Substitutions in a minibinder against shikimate kinase

The target is shikimate kinase from Mobiluncus mulieris.

Target sequence: MMASHLALVSLPGAHLVDLARLLGERSGWPVIEVHEAADLLKADLTQPGIWVLPSNILETPVANRVEEFQVEGGRLIFVSMTWEDSWKAATAGMAPHESGLPWRATYRQLARERMRCLRKLADSEVSGNGTLAEVADRIEAEFGGKPV

Starting binder sequence: NKLNLRIPKEQLKKILKGLEQYKKNLVKYYEDDPELVKRIEKAFADIVKEFKKMKKEFYKLSEILKVIRKALDKYKLSEAIFKATEFIVNIMF

Folding the sequences together gives this model.
Amino acid sequence: MMASHLALVSLPGAHLVDLARLLGERSGWPVIEVHEAADLLKADLTQPGIWVLPSNILETPVANRVEEFQVEGGRLIFVSMTWEDSWKAATAGMAPHESGLPWRATYRQLARERMRCLRKLADSEVSGNGTLAEVADRIEAEFGGKPV
Amino acid sequence: NKLNLRIPKEQLKKILKGLEQYKKNLVKYYEDDPELVKRIEKAFADIVKEFKKMKKEFYKLSEILKVIRKALDKYKLSEAIFKATEFIVNIMF
């Protein structure tokens, strides 16, 4: 019987790699970082582990690969965060915006739509609020205490 | 960093939807300057035309941004508008 494997997705800035590394440390499962969505087109979706997915997985043909992962017994978890926290992370280290251009408002609109779509695609949603340990505890509770 | 990301051509439609939302917000932001609004609308229309010509299976993000930069420069739009447009495109990936 093939073991389940896990994939994590969120908005930009969710620190999913750090979370996946903690889960991997606790479980003994390898961490598989997918740095760009195009890499999913060629990936071995049967490789067990804790997959970290980029946020732009909602369009075909990449979305079809994510669905194939789920059909093969993989679980996709949306690790939720607010659009405000994502905005802060995405603009960290940038000089204060001085022009008053409407990019924050545009980011909010795009992030809210992406969250809606990720909730629809994911098998589960887990709050990303709190410490990495608290988030990892929530994910482990979803899977009966130990990732497979 | 992200400039070497390989973007499937199917995701160009998603980029255009995000750019359309940004254009609408930008036009509202500059609504009291109709000549600037006209240049913004022309630049984004040119981006749409150029994206429709793009037929390769993949594009580097840098190639996509070059198309955008060229259209904004043609209509004398500011570096600030380009930087914000670049940011909007980057957050899709």

Every structure and every effect on binding described here is computed, not measured.

The first candidate carries L5K and comes out ahead of the starting design in the prediction. Position 5 lies in a binder loop, where leucine and lysine alike rest against the target's Glu36. No salt bridge appears, so the benefit may come simply from having a polar residue beside an acidic surface. Distant contacts shift too, with the binder's Met92 gaining the target's Tyr107 and Leu110. This design becomes the incumbent, the one on which each new candidate is built and judged until another displaces it.

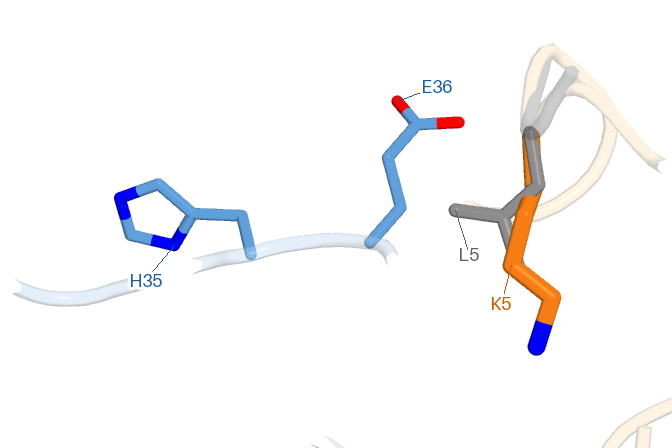
L5K is shown with the old side chain in gray, the new one in orange, and target residues His35 and Glu36 in blue. In every panel, a dashed line is a polar contact in that particular model; the text follows the consensus of the predictions, so the two can differ.

Pairing Q21R in helix 1 with F87Y in helix 4 is computed to be strongly unfavorable. In the incumbent, Gln21 hydrogen bonds to the target's Gln109, while Phe87 occupies a largely hydrophobic target patch that includes Trp87, Met94 and Trp103. The candidate cannot be placed reliably on the target, so there are no new contacts to interpret and neither substitution can be singled out. Both are dropped.

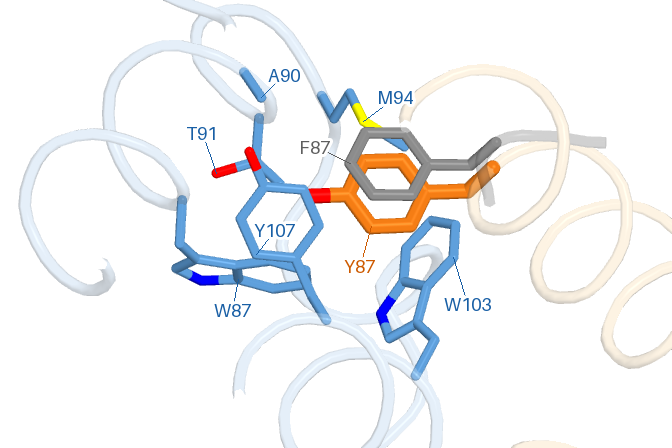
F87Y is overlaid on the earlier design's pose, among target residues Trp87, Ala90, Thr91, Met94, Trp103 and Tyr107.

The next candidate combines K83R and F87L, both in helix 4, and underperforms badly in silico. Before the change, Lys83 only grazes the target's Trp103, whereas Phe87 is well embedded in the interface. It is tempting to blame the loss of the ring, but the substitutions arrive together and yield no dependable binding arrangement, so the cause stays open. The incumbent stands.

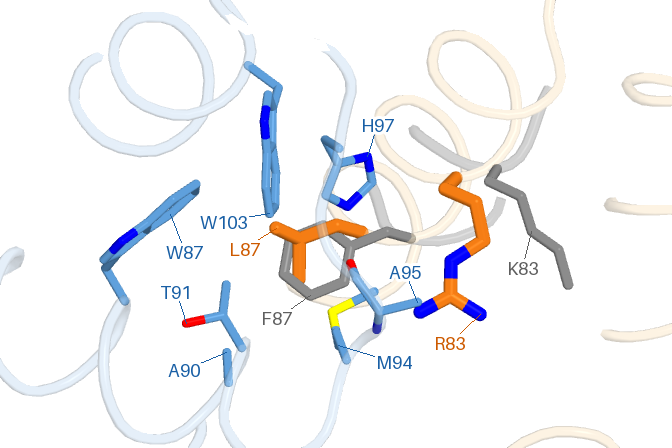
F87L and K83R are shown with target residues including Trp87, Met94, His97 and Trp103.

With N25L and Y29H in helix 1, the design falls far behind in the prediction. The incumbent's Asn25 hydrogen bonds to the target's Thr106 and Gln109, and its Tyr29 lies against Leu101 and Pro102 in a target loop. Once again the modelled complex is too uncertain to show what the replacements do, and the pair is discarded.

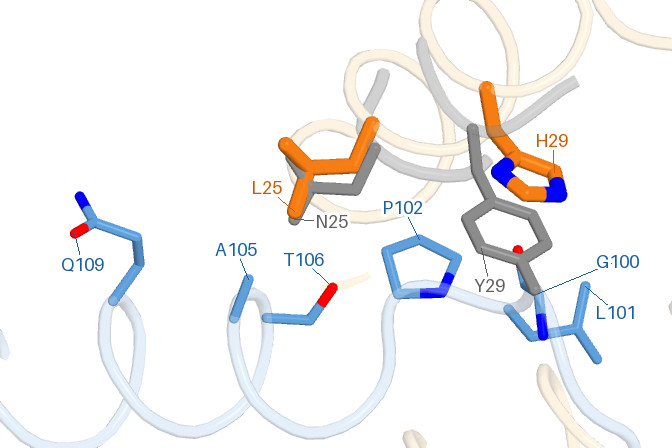
N25L and Y29H are shown with target residues Gly100, Leu101, Pro102, Ala105, Thr106 and Gln109.

G18A with Q21V, also in helix 1, outperforms the incumbent by a wide margin in silico. Gly18 hardly reaches the target, but the methyl group of Ala18 meets the target's Leu110. Val21 gives up glutamine's hydrogen bond to Gln109 and instead nestles against Thr106, Gln109 and Leu110 of the target helix. A reasonable inference is that compact nonpolar side chains fit this surface well, and alanine also generally steadies a helix better than glycine. The credit belongs to the pair, and both enter the new incumbent.

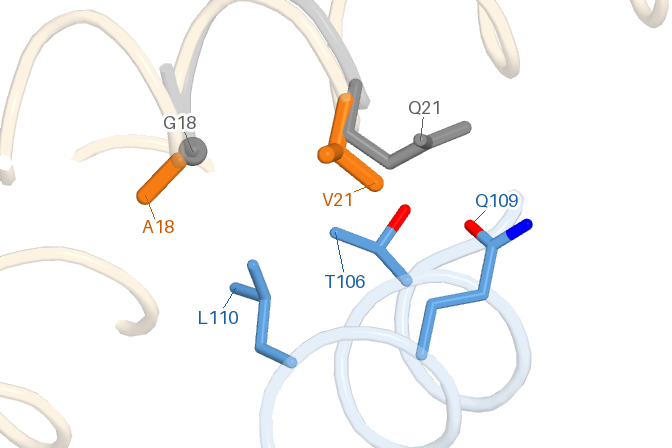
G18A and Q21V are shown with target residues Thr106, Gln109 and Leu110.

A candidate bearing V21Q and N25D comes out behind in the prediction. Restoring glutamine at binder position 21 loses the contact with the target's Leu110. Asp25 keeps the hydrogen bond to the target's Thr106 but not the one to Gln109, and it introduces a charge that is costly to shield from water. Either change could contribute, and the incumbent keeps Val21 and Asn25.

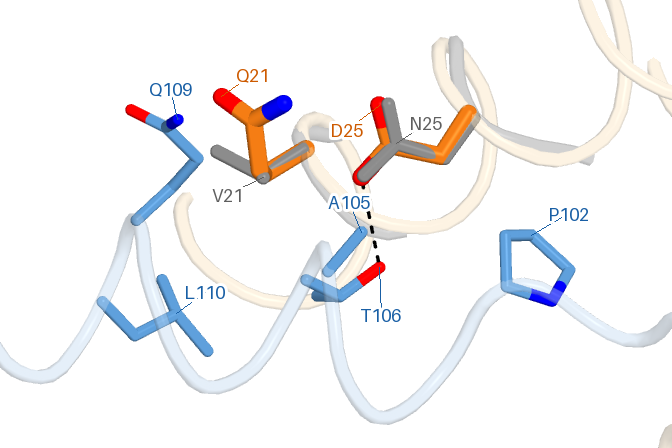
V21Q and N25D are shown with target residues Pro102, Ala105, Thr106, Gln109 and Leu110.

N25L on its own is computed to be about neutral. Leucine trades the hydrogen bonds to the target's Thr106 and Gln109 for nonpolar contact with Pro102, Ala105 and Thr106, which apparently compensates. This casts suspicion on Y29H in the earlier pairing, although the incumbent has changed since then and the comparison is imperfect. Asn25 stays.

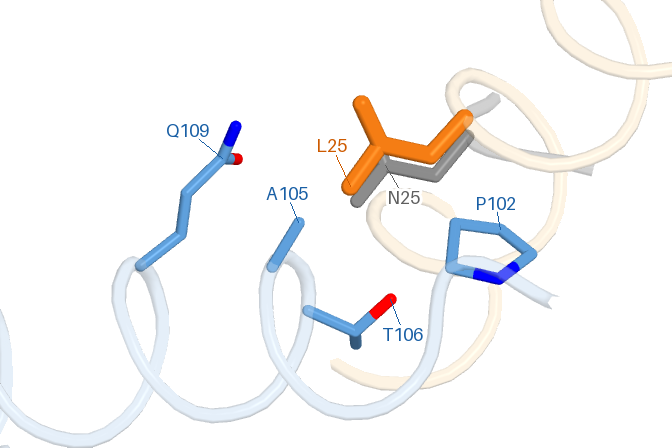
N25L is shown with target residues Pro102, Ala105, Thr106 and Gln109.

Taken alone, F87L finishes roughly level with the incumbent in the prediction. The binder's Phe87 here touches the target's Trp87, Ala90, Thr91 and Met94, while leucine settles against Met94 and Trp103. A smaller hydrophobic side chain thus seems adequate in this background. The earlier result with K83R could reflect the arginine, the combination, or the absence of Ala18 and Val21 from that binder. Phe87 is retained.

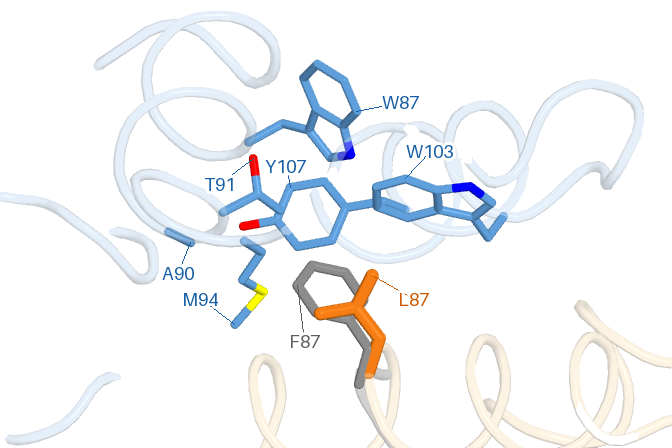
F87L is shown with target residues Trp87, Ala90, Thr91, Met94, Trp103 and Tyr107.

Introducing L26F in helix 1 and M92W in helix 4 gives a candidate that underperforms in silico. Trp92 preserves methionine's contacts with the target's Tyr107, Leu110 and Arg114 and adds Leu11, Pro12 and Ala111. Meanwhile, Phe26 largely loses leucine's contact with the target's Pro102, and the binder's Tyr22 parts from the target's Thr106. The extra bulk at either site may disturb how helix 1 sits, a reminder that touching more of the target locally need not help overall. Neither substitution is kept.

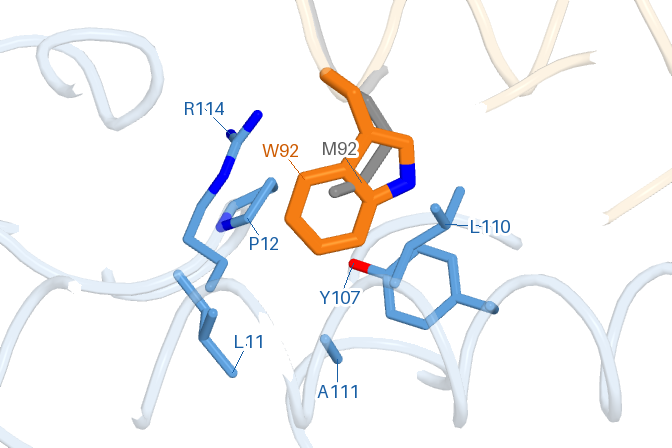
M92W is shown with target residues Leu11, Pro12, Tyr107, Leu110, Ala111 and Arg114.

Y30F makes no appreciable difference in the prediction. Either ring at this helix 1 position leans on the target's Leu101, suggesting that the tyrosine hydroxyl contributes little. The incumbent is unchanged.

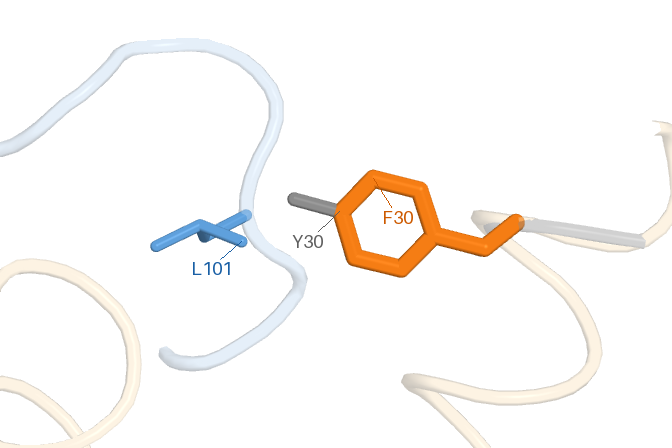
Y30F is shown with target residue Leu101.

The substitution M92D is computed to be highly unfavorable. Methionine lies along the target's Tyr107, Leu110 and Arg114, with a backbone hydrogen bond to that arginine. Aspartate abandons these partners and hydrogen bonds with the target's Ser55 and Asn56 instead. The binder's Ile91 also loses the target's Pro12 and Ala90, and its Lys14 ends up near the like charge of Arg114. A short, charged side chain probably cannot replace methionine's nonpolar reach, even with an arginine nearby. Met92 remains.

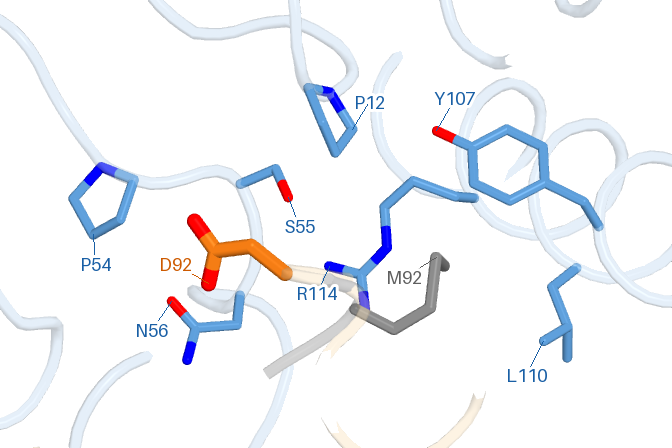
M92D is shown with target residues including Ser55, Asn56, Tyr107, Leu110 and Arg114.

K14S, in helix 1, comes out ahead in the prediction. Lysine forms a salt bridge with the target's Glu59, and serine replaces it with a hydrogen bond to the same residue. Exposed salt bridges are often worth less than they appear, because water competes for both charges and a long side chain must give up mobility. Serine may engage Glu59 at lower cost. Ser14 joins the incumbent.

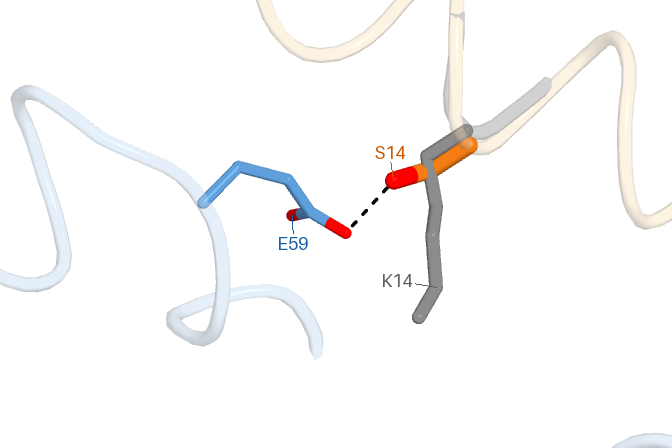
K14S is shown with target residue Glu59.

Together, E10D and A80G perform about as well as the incumbent in silico. In helix 1, Asp10 keeps glutamate's contacts with the target's Thr60 and Pro61 and adds a hydrogen bond to Thr60. Position 80 in helix 4 stays at the fringe of the interface, and the binder's Tyr29 slips off the target's Leu101. These changes may cancel or may each be minor, and neither substitution is carried forward.

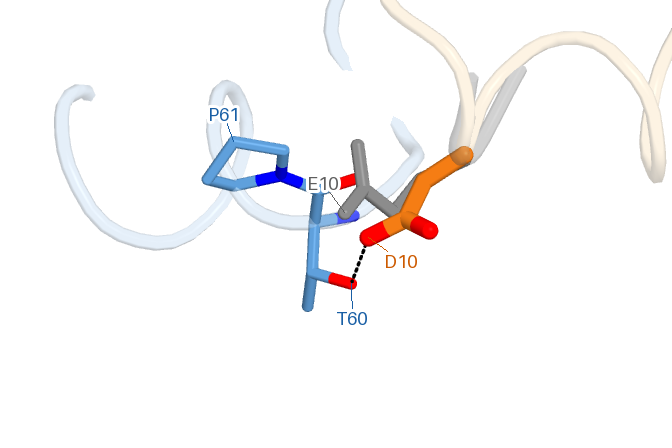
E10D is shown with target residues Thr60 and Pro61.

The candidate with A84G and I91A, both in helix 4, outperforms the incumbent in silico. Gly84 draws back from the target's Trp103, and Ala91 only skims Pro12, Ala90 and Tyr107, the target residues that isoleucine rested against. In exchange, the binder's Lys83 now meets Trp103 and its Phe87 reaches Tyr107. Trimming the side chains may let the helix settle differently, though the contacts do not establish this or show which substitution matters. Both pass into the incumbent.

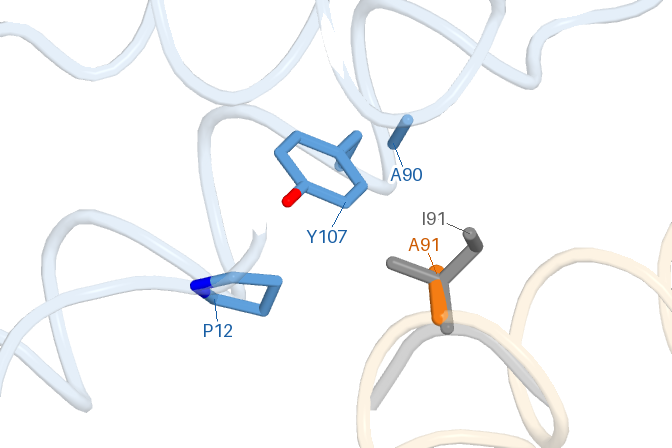
I91A is shown with target residues Pro12, Ala90 and Tyr107.

M92E puts the design behind in the prediction. Like aspartate, glutamate leaves the target's Tyr107, Leu110 and Arg114 to hydrogen bond with Asn56. The binder's Phe93 gives up its own backbone hydrogen bond to Asn56 and moves onto the target's Pro12, Tyr107 and Leu110, perhaps partly filling the vacancy. This supports the inference that the patch prefers a nonpolar partner, and methionine is kept.

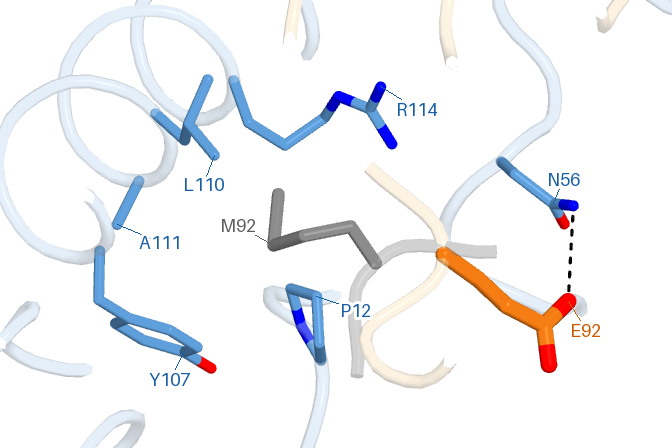
M92E is shown with target residues Pro12, Asn56, Tyr107, Leu110, Ala111 and Arg114.

For K5S, the computed effect is essentially neutral. Serine in this binder loop scarcely reaches the target's Glu36, so lysine's charge and contact both appear dispensable. The earlier gain from L5K may therefore owe more to removing leucine than to adding lysine. The incumbent retains Lys5.

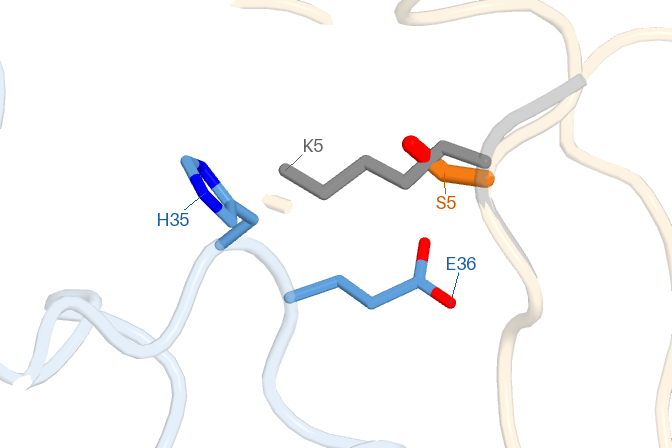
K5S is shown with target residues His35 and Glu36.

N90L, in helix 4, comes out about even in the prediction. Neither asparagine nor leucine makes lasting contact with the target, which probably explains the indifference. The binder's Arg6 loses touch with the target's Ala38, as does its Tyr30 with Leu101, at no evident cost. The substitution is not adopted.

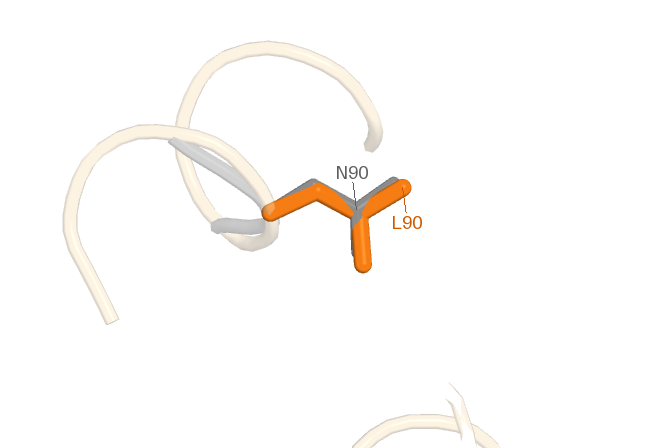
N90L is shown in close-up, with no target residue near enough to be drawn.

The best design overall carries L5K, K14S, G18A, Q21V, A84G and I91A. It comes out far ahead of the starting design in the prediction, and its interface is modelled with confidence.

Final binder sequence: NKLNKRIPKEQLKSILKALEVYKKNLVKYYEDDPELVKRIEKAFADIVKEFKKMKKEFYKLSEILKVIRKALDKYKLSEAIFKGTEFIVNAMF

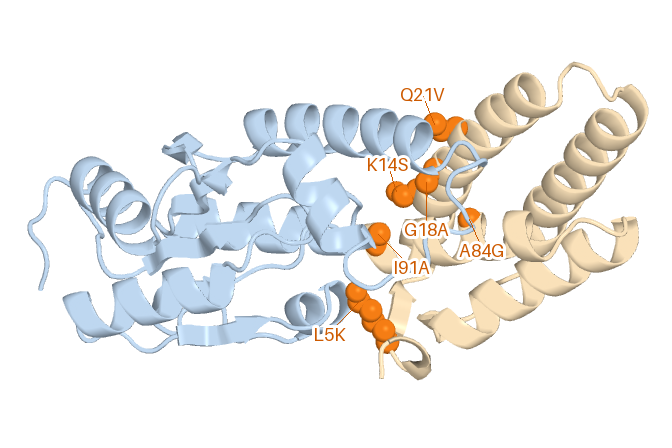
The whole final complex is shown with the target in pale blue, the binder in pale orange, and side chains that differ from the start as orange spheres.

The predictions favor a binder whose helix 1 fits closely along the target from Gly100 to Leu110. Small nonpolar residues suit binder positions 18 and 21, where alanine and valine together give the largest predicted gain. Position 25 accepts either hydrogen-bonding asparagine or nonpolar leucine. The binder's Leu26, Tyr29 and an aromatic ring at position 30 cover the target loop around Leu101 and Pro102.

On helix 4, the predictions favor a hydrophobic residue at position 87, phenylalanine or in a suitable background leucine, facing the target's Met94 and Trp103. They favor methionine at position 92 against the target's Tyr107, Leu110 and Arg114, and small residues at binder positions 84 and 91 as a pair. At the polar edge, the binder's Arg6, never varied here, forms salt bridges with the target's Glu36 and Asp39. Lysine or serine serves at binder position 5, and serine is preferred to lysine at position 14, opposite the target's Glu59.

The clearest thing to avoid, by these predictions, is an acidic residue at binder position 92. The combinations Q21R with F87Y, K83R with F87L, N25L with Y29H, V21Q with N25D, and L26F with M92W are also computed to be unfavorable, though each warning applies to the pair and not to either member alone.